# Minibinder mutations against a Pseudomonas CesT family chaperone

The target was a CesT family type III secretion system chaperone from Pseudomonas.

Target sequence: MNAFATGQLEYSLKKLGYDAAALQALREEGYLLWKGKNDQTSLLVPSADLDALFVINTLSYIDPEHDGRLLALALHLNLSPVHTMSACIALDVEQNTLCLRYTHDLGGSGADTLLLALENAQALAEQVRQVIETFRRDQGRPSGQTSLSRQSSALMR

Starting minibinder sequence: SKKLLKDFLKEQLEEAAEYVKNNPEISKYFSISFIKDMKEKLDKYLSSDDDDDELEKEVFRTPVFFLSLFNSFIKSQ

The two are predicted to dock like this:
């Protein structure tokens, strides 16, 4: 880590509207939350060298009993023929969530493009969520029971 | 090299476009308007000679990732 990388990170975050309290929270917690335009929230995590920012968007909660095929799809989607790609799909085993992790380089004009990167990552995550939703529906029992009263529907059988 | 990468991506984009044309059920998985937007950005990238614009590079990173994701998905079907 060096002072230039620390300065670029803080400059980038101040341009997004974070104040000193938020930057202190970042130093203490190791992450920040960024709310996008469509009620999406991204997790922002600096790299160890502070030269990049991981932008993490939750894609889906994973039921380990039923989502084995979805996890296999996620691994397959990570097979990239282009080594310059900055995103991957990852499993957070502590939260049982699939996440899209986008890596934004803070060097060069990176500080000036951070907002665009955040918006693009959230748009991509929304598209991947649609794929997941359809994949579950086409593979059998829908996992899109996000409505209230799923227990009530089962009782009416 | 960059030319080799762009030639590979052009082939991948042509394969993806042909698949979308021949498989209308793909709209269950991927928004057609999102595919069109990504294709427009990829076409710009593939025709560009300017390698040094960091803003342009950021604009194209997501479409390149999407193309790879899309082609991996259709091969899994």
């Amino acid at each position: 880590m060096n002072a230039f990388a620390t300065g670029q990170l803080e400059y980038s975050l101040k341009k997004l509207g974070y104040d000193a309290a938020a930057l202190q929270a970042l130093r203490e917690e190791g992450y920040l939350l960024w709310k996008g335009k469509n009620d999406q929230t991204s997790l922002l995590v600096p790299s160890a060298d502070l030269d990049a920012l991981f932008v993490i968007n939750t894609l889906s909660y994973i039921d380990p009993e039923h989502d084995g095929r979805l996890l296999a799809l996620a691994l397959h989607l990570n097979l990239s023929p282009v080594h310059t790609m900055s995103a991957c799909i990852a499993l957070d085993v502590e939260q049982n969530t699939l996440c899209l992790r986008y890596t934004h380089d803070l060097g060069g004009s990176g500080a000036d493009t951070l907002l665009l990167a955040l918006e693009n990552a959230q748009a991509l995550a929304e598209q991947v969520r649609q794929v997941i939703e359809t994949f579950r529906r086409d593979q059998g029992r829908p996992s899109g029971q996000t409505s209230l009263s799923r227990q009530s529907s089962a009782l009416m059988r | 090299s960059k030319k080799l990468l762009k030639d590979f991506l052009k082939e991948q984009l042509e394969e993806a476009a042909e698949y979308v044309k021949n498989n209308p059920e793909i709209s269950k998985y991927f928004s057609i308007s999102f595919i069109k937007d990504m294709k427009e950005k990829l076409d710009k990238y593939l025709s560009s000679d300017d390698d040094d614009d960091e803003l342009e590079k950021e604009v194209f990173r997501t479409p390149v990732f999407f193309l790879s994701l899309f082609n991996s998905f259709i091969k899994s079907q």

All structures and binding changes described here were computed by a model, and none was measured.

## Trial 1: Phe30Lys/Lys75Leu

The predicted affinity of Phe30Lys/Lys75Leu came out behind that of the starting design. The mutations put a positive charge in place of an aromatic ring in a binder loop and removed a charge from helix 3. Neither design could be placed reliably on the target, so no contacts explained the loss, and the start remained the current lead.

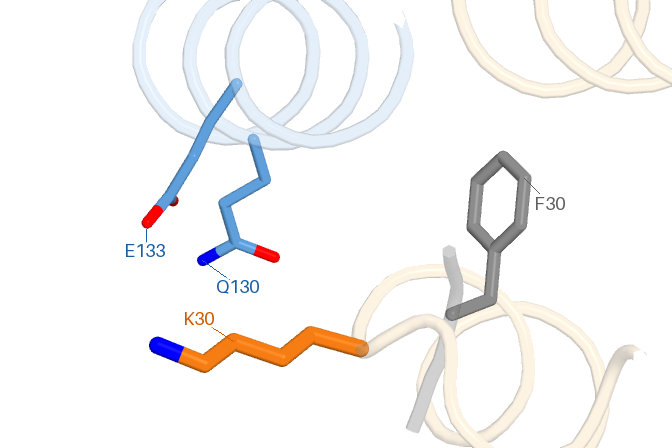
Phe30Lys near target Gln130 and Glu133, with the old binder laid onto the new pose, the old side chain gray, the new one orange and target residues blue. The close-ups each come from a single predicted structure, whose polar contacts are dashed; the text follows the consensus of the predictions, so the two can differ.

## Trial 2: Ser68Lys

Ser68Lys left the binder's modelled hold on the target looser than the current lead's. A small hydroxyl side chain in helix 3 became long and positively charged, but the binding geometry was uncertain with either residue.

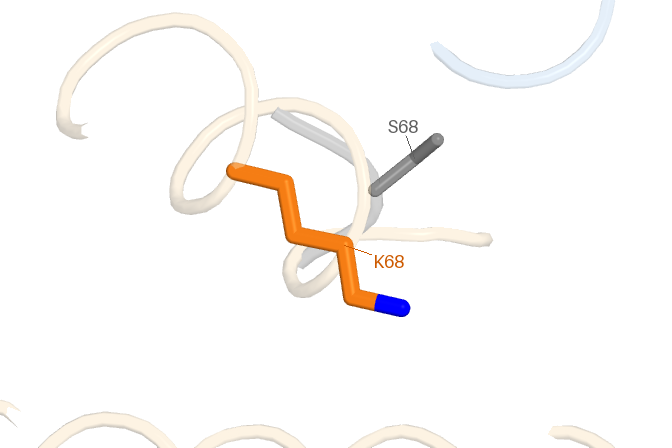
Ser68Lys, with the old binder laid onto the new pose and no target residue close enough to draw.

## Trial 3: Phe34His/Ser72Pro

Per the model, binding after Phe34His/Ser72Pro moved downward from the current lead. Histidine made a helix 2 position more polar, and proline, which has no backbone NH, may have disturbed helix 3. No dependable pose emerged, and the two effects could not be separated.

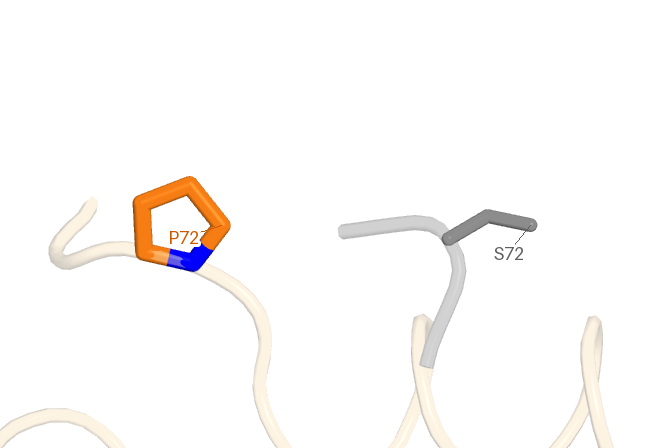
Ser72Pro, with the old binder laid onto the new pose and no target residue within drawing range.

## Trial 4: Ser31Leu/Ser68Asp

Set against the current lead, Ser31Leu/Ser68Asp fell behind in predicted affinity. A loop serine became hydrophobic and a helix 3 serine became acidic. The placement stayed unresolved. Both charges had now been tried at binder position 68 without benefit, though here the loop mutation might have been responsible.

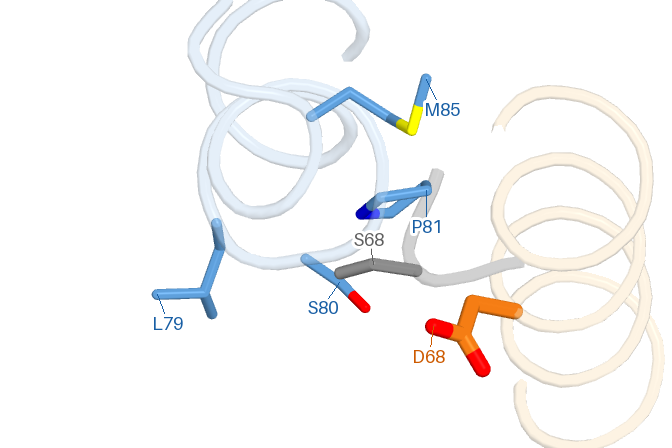
Ser68Asp with target Leu79, Ser80, Pro81 and Met85.

## Trial 5: Phe30Ser

Phe30Ser loosened the predicted hold relative to the current lead. Serine removed nearly all the nonpolar surface at this loop position. With no trustworthy pose, the loss could not be traced to a contact.

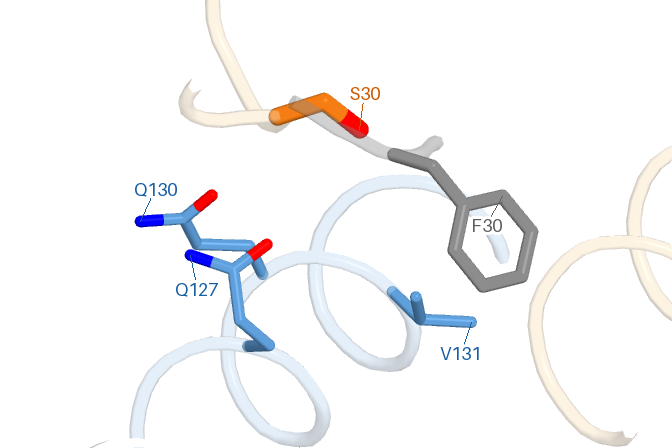
Phe30Ser with target Gln127, Gln130 and Val131.

## Trial 6: Phe30Leu

Computed binding after Phe30Leu dropped below that of the current lead. Leucine kept the loop position hydrophobic but lacked the flat ring, which suggested that hydrophobicity alone was not enough. The binder's position on the target remained uncertain.

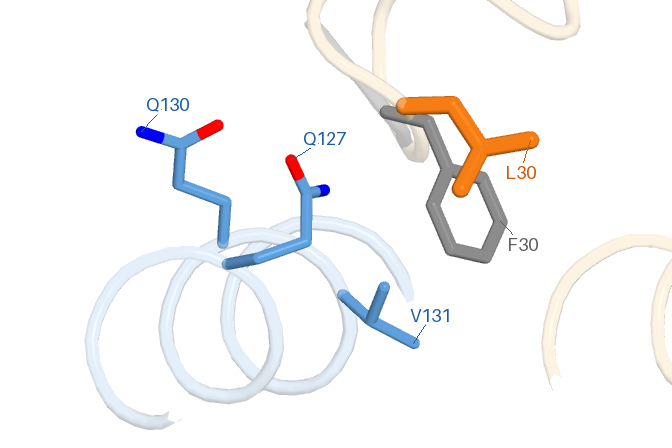
Phe30Leu with target Gln127, Gln130 and Val131.

## Trial 7: Phe30Gln

The Phe30Gln variant trailed the current lead in predicted affinity. A flexible, neutral amide thus joined serine and leucine as a poorer substitute for the loop phenylalanine, again without a settled pose to show why.

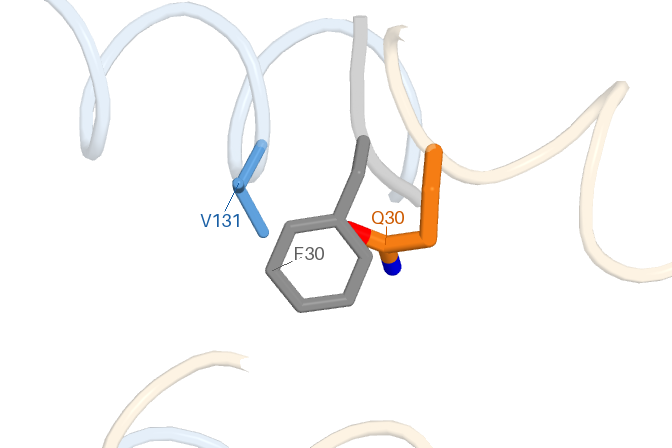
Phe30Gln near target Val131, with the old binder laid onto the new pose.

## Trial 8: Phe73Tyr

Phe73Tyr left the modelled hold weaker than the current lead's. The mutation added only a hydroxyl to a ring in helix 3. Neither version docked convincingly, and the starting design was kept.

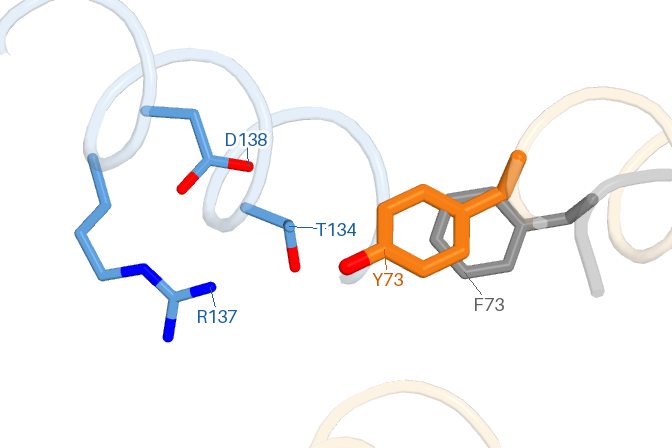
Phe73Tyr near target Thr134, Arg137 and Asp138, with the old binder laid onto the new pose.

## Trial 9: Pro63Val

Per the model, binding after Pro63Val moved sharply upward from the current lead. The binder now took up a well-defined pose, yet Val63 itself made no lasting contact with the target, so its contacts did not explain the gain.

Position 63 lay within helix 3, where proline cannot donate a backbone hydrogen bond and tends to introduce a kink. Valine plausibly let the helix adopt a shape that presented its other side chains to the target. Pro63Val became the current lead.

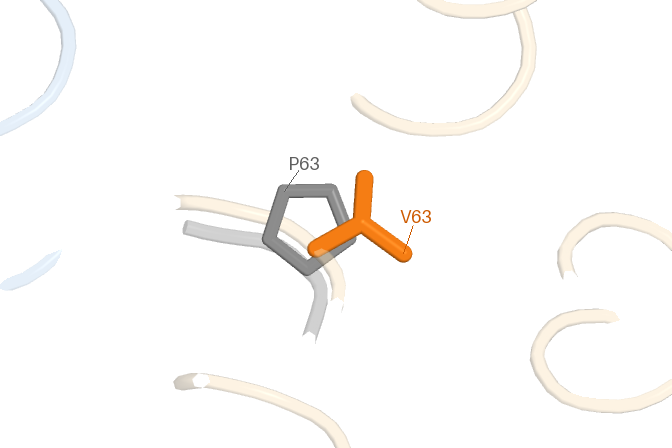
Pro63Val, with no target residue near enough to be drawn.

## Trial 10: Phe30Leu/Glu54Tyr

The predicted affinity of Phe30Leu/Glu54Tyr came out far behind the current lead's. In the lead, the binder's loop residue Phe30 rested against target Gln127 and Val131, while Glu54 in helix 3 lay against target Gly108 and Thr113. The variant had no reliable pose.

Leucine may have covered the first patch less well, or tyrosine may have been too bulky for the second. Phe30Leu had also cost predicted binding alone in the starting design, but this pair did not show how the loss divided.

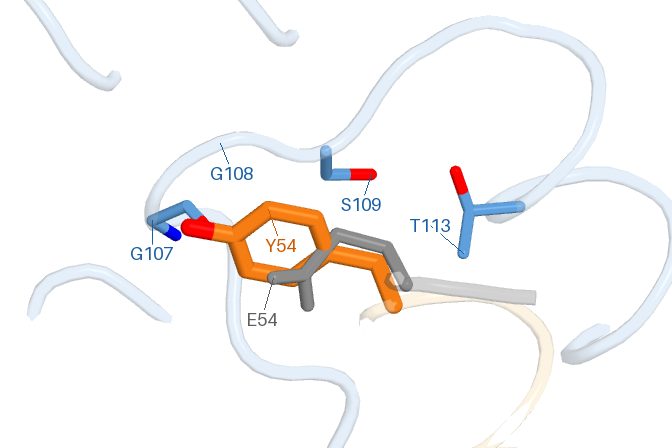
Glu54Tyr with target Gly107, Gly108, Ser109 and Thr113.

## Trial 11: Phe34Trp

Phe34Trp left the computed hold much looser than the current lead's. From binder helix 2, Phe34 had fitted against Ala123, Leu124 and Gln127 on a target helix, and with tryptophan the defined pose disappeared. The site probably suited a single nonpolar ring and could not accommodate the larger indole.

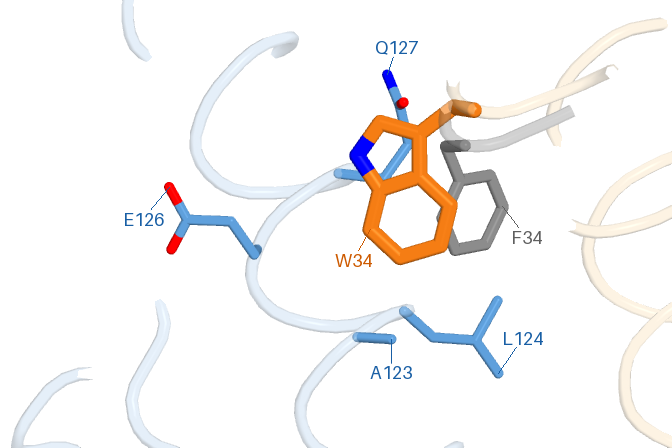
Phe34Trp with target Ala123, Leu124, Glu126 and Gln127.

## Trial 12: Phe73Tyr

Modelled binding after Phe73Tyr, this time in the Pro63Val background, fell steeply from the current lead. The binder's Phe73 had nestled against the target's Leu73 and Val131, whereas the tyrosine variant could not be placed with confidence. Those aliphatic side chains offer a hydroxyl no hydrogen-bond partner, so burying one there was probably costly. The direction agreed with trial 8.

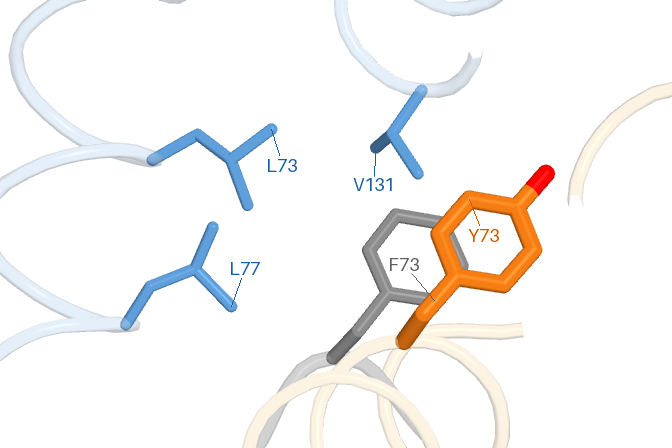
Phe73Tyr with target Leu73, Leu77 and Val131.

## Trial 13: Val64Asn

Val64Asn came out ahead of the current lead in predicted affinity. Val64 in binder helix 3 had touched target Val82, while Asn64 kept no consistent contact. Losing a hydrophobic contact did not account for an improvement, although a polar residue may have suited a partly exposed position or let the helix settle differently. The new lead carried Pro63Val/Val64Asn.

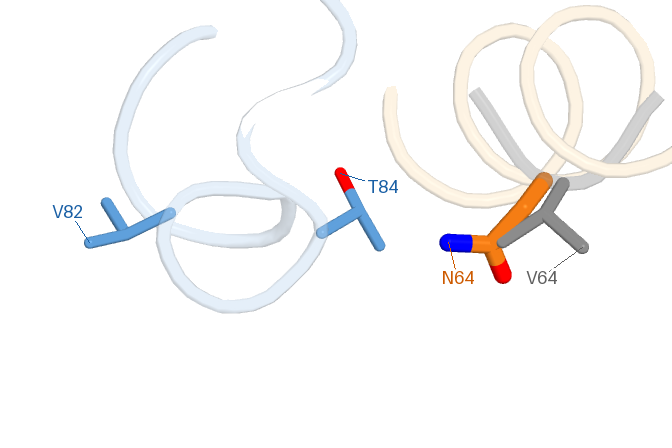
Val64Asn with target Val82 and Thr84.

## Trial 14: Lys28Arg/Phe30Arg

Lys28Arg/Phe30Arg left the predicted hold far weaker than the current lead's. Binder Lys28 had made backbone hydrogen bonds to target Gln130 and Thr134, leaned on Thr134 and formed a salt bridge with Asp138, although it also sat near the like-charged Arg141. Binder Phe30 had covered target Gln127 and Val131. With both loop residues changed, the pose became uncertain.

Arginine preserved the charge at position 28 but brought a charge to a hydrophobic contact at position 30. The latter seemed the likelier problem, given the earlier Phe30 replacements, but neither arginine was tried alone.

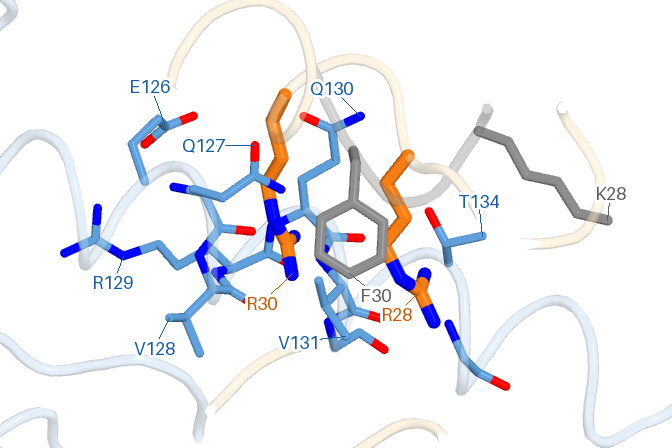
Lys28Arg/Phe30Arg, with the variant laid onto the earlier design's pose, beside target residues including Gln127, Gln130, Val131 and Thr134.

## Trial 15: Glu58Ile

Per the model, binding after Glu58Ile stayed about level with the current lead. Glu58 in binder helix 3 had hydrogen-bonded to Tyr102 and His104 on a target strand and lay against His104, Leu116 and Ala117. Ile58 gave up the strand contacts, kept target Leu116 and Ala117, and added Thr113. Elsewhere, binder Thr62 lost its hydrogen bond to target Tyr102, and binder Asn64 came to touch target Val82.

Nonpolar packing apparently made up for the lost hydrogen bonds at a site that offered both kinds of partner. The lead kept Glu58.

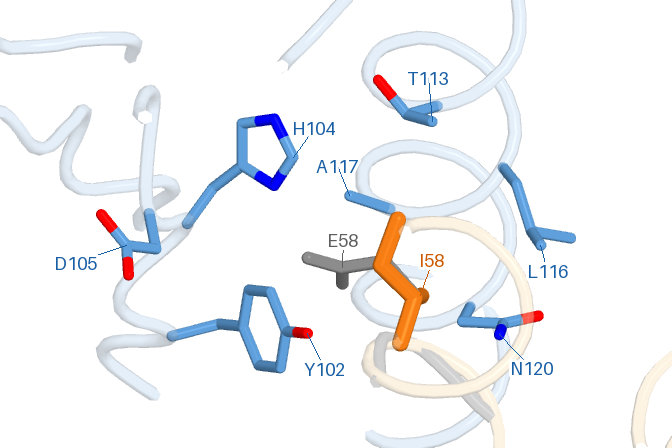
Glu58Ile with target residues including Tyr102, His104, Thr113, Leu116 and Ala117.

## Trial 16: Tyr29Lys

The computed affinity of Tyr29Lys came out well short of the current lead's. In the binder loop, Tyr29 had spread across target Val131, Thr134 and Phe135, hydrogen-bonded to Asp138 and made a backbone hydrogen bond to Gln127. The lysine variant had no dependable pose. Lysine could in principle pair with Asp138, but its narrow chain probably could not replace the ring's packing.

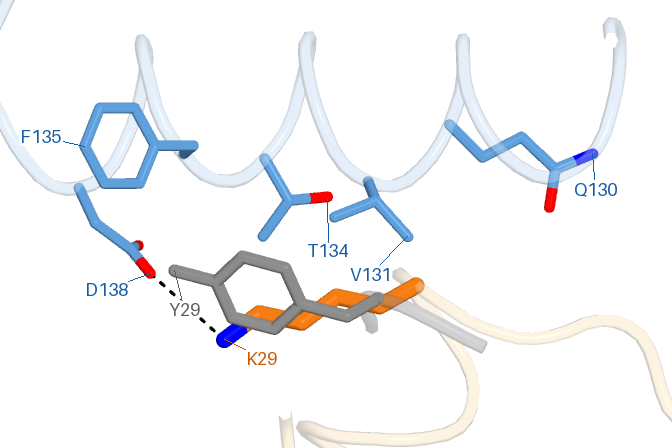
Tyr29Lys with target Gln130, Val131, Thr134, Phe135 and Asp138.

## Trial 17: Tyr29Ser

Tyr29Ser greatly loosened the modelled hold relative to the current lead, and the pose was again lost. Serine retained a hydroxyl but was presumably too short to reach target Asp138 or cover Val131 and Phe135. Both replacements pointed to the importance of a ring at binder position 29.

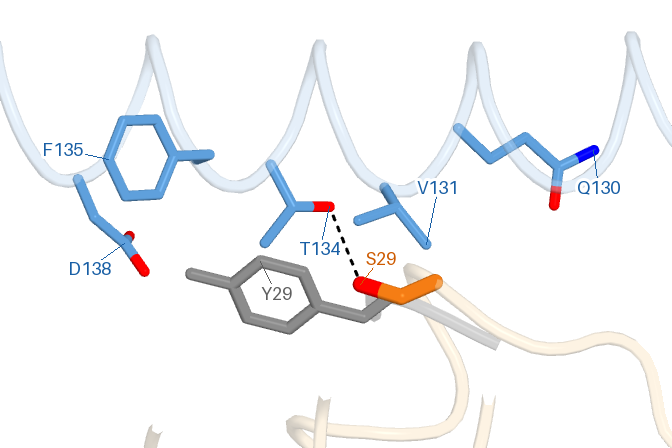
Tyr29Ser with target Gln130, Val131, Thr134, Phe135 and Asp138.

## Trial 18: Glu54Ala/Arg61Lys

Predicted binding after Glu54Ala/Arg61Lys moved upward from the current lead. Both positions lay in binder helix 3. Glu54 had touched target Gly108 and Thr113, and Ala54 kept only Thr113. Arg61 had rested on target Ser86 and formed a salt bridge with Asp105. Lys61 retained Ser86 but traded the salt bridge for packing against Tyr102 and a hydrogen bond to the backbone of Thr103.

Alanine favors helices, and lysine may have fitted the target strand more closely, but neither mutation was isolated. Both were carried forward.

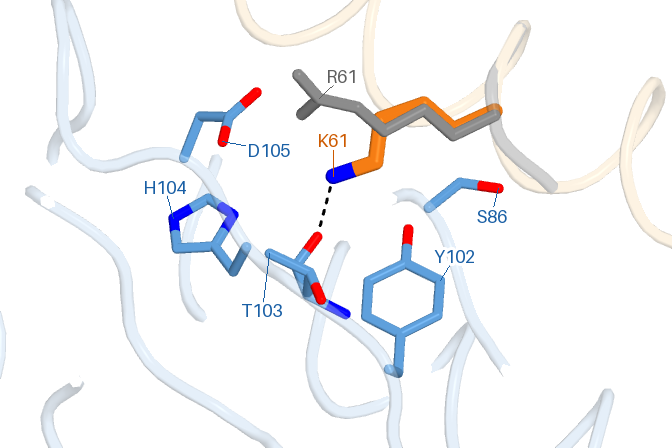
Arg61Lys with target Ser86, Tyr102, Thr103, His104 and Asp105.

## Final design

The best design overall was Glu54Ala/Arg61Lys/Pro63Val/Val64Asn. It was predicted to bind far better than the start and had a confidently modelled interface.

Final sequence: SKKLLKDFLKEQLEEAAEYVKNNPEISKYFSISFIKDMKEKLDKYLSSDDDDDALEKEVFKTVNFFLSLFNSFIKSQ

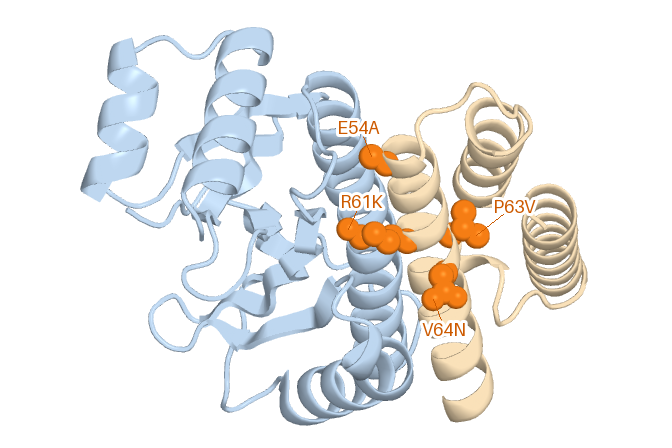
The whole final complex, with the target pale blue, the binder pale orange and the side chains that differ from the start as orange spheres.

## What this target wants from a binder

The predictions favored aromatic side chains along the target helix running through Ala123 to Asp138. Binder Tyr29 combined a ring against Val131 and Phe135 with a hydrogen bond to Asp138. Phenylalanine was preferred at binder position 30 against Val131, at 34 against Ala123, Leu124 and Gln127, and at 73 against Leu73, Leu77 and Val131. Backbone hydrogen bonds from the binder loop and the salt bridge between binder Lys28 and target Asp138 completed this region.

Binder helix 3 carried much of the remaining interface. Its Phe65 met target Pro81, Ala87, Leu100 and Leu124, its Leu55 met Thr113 and Leu116, and its Leu69 met Leu77, although these binder residues were never varied. Near the target's Tyr102 to His104 strand, the model accepted glutamate or isoleucine at binder position 58 and favored Lys61 together with Ala54. It also preferred valine to proline at 63 and asparagine to valine at 64, neither through a steady contact.

The predictions argued against proline at binder position 63, replacing the rings at 29 and 30, enlarging the ring at 34, and adding a hydroxyl at 73.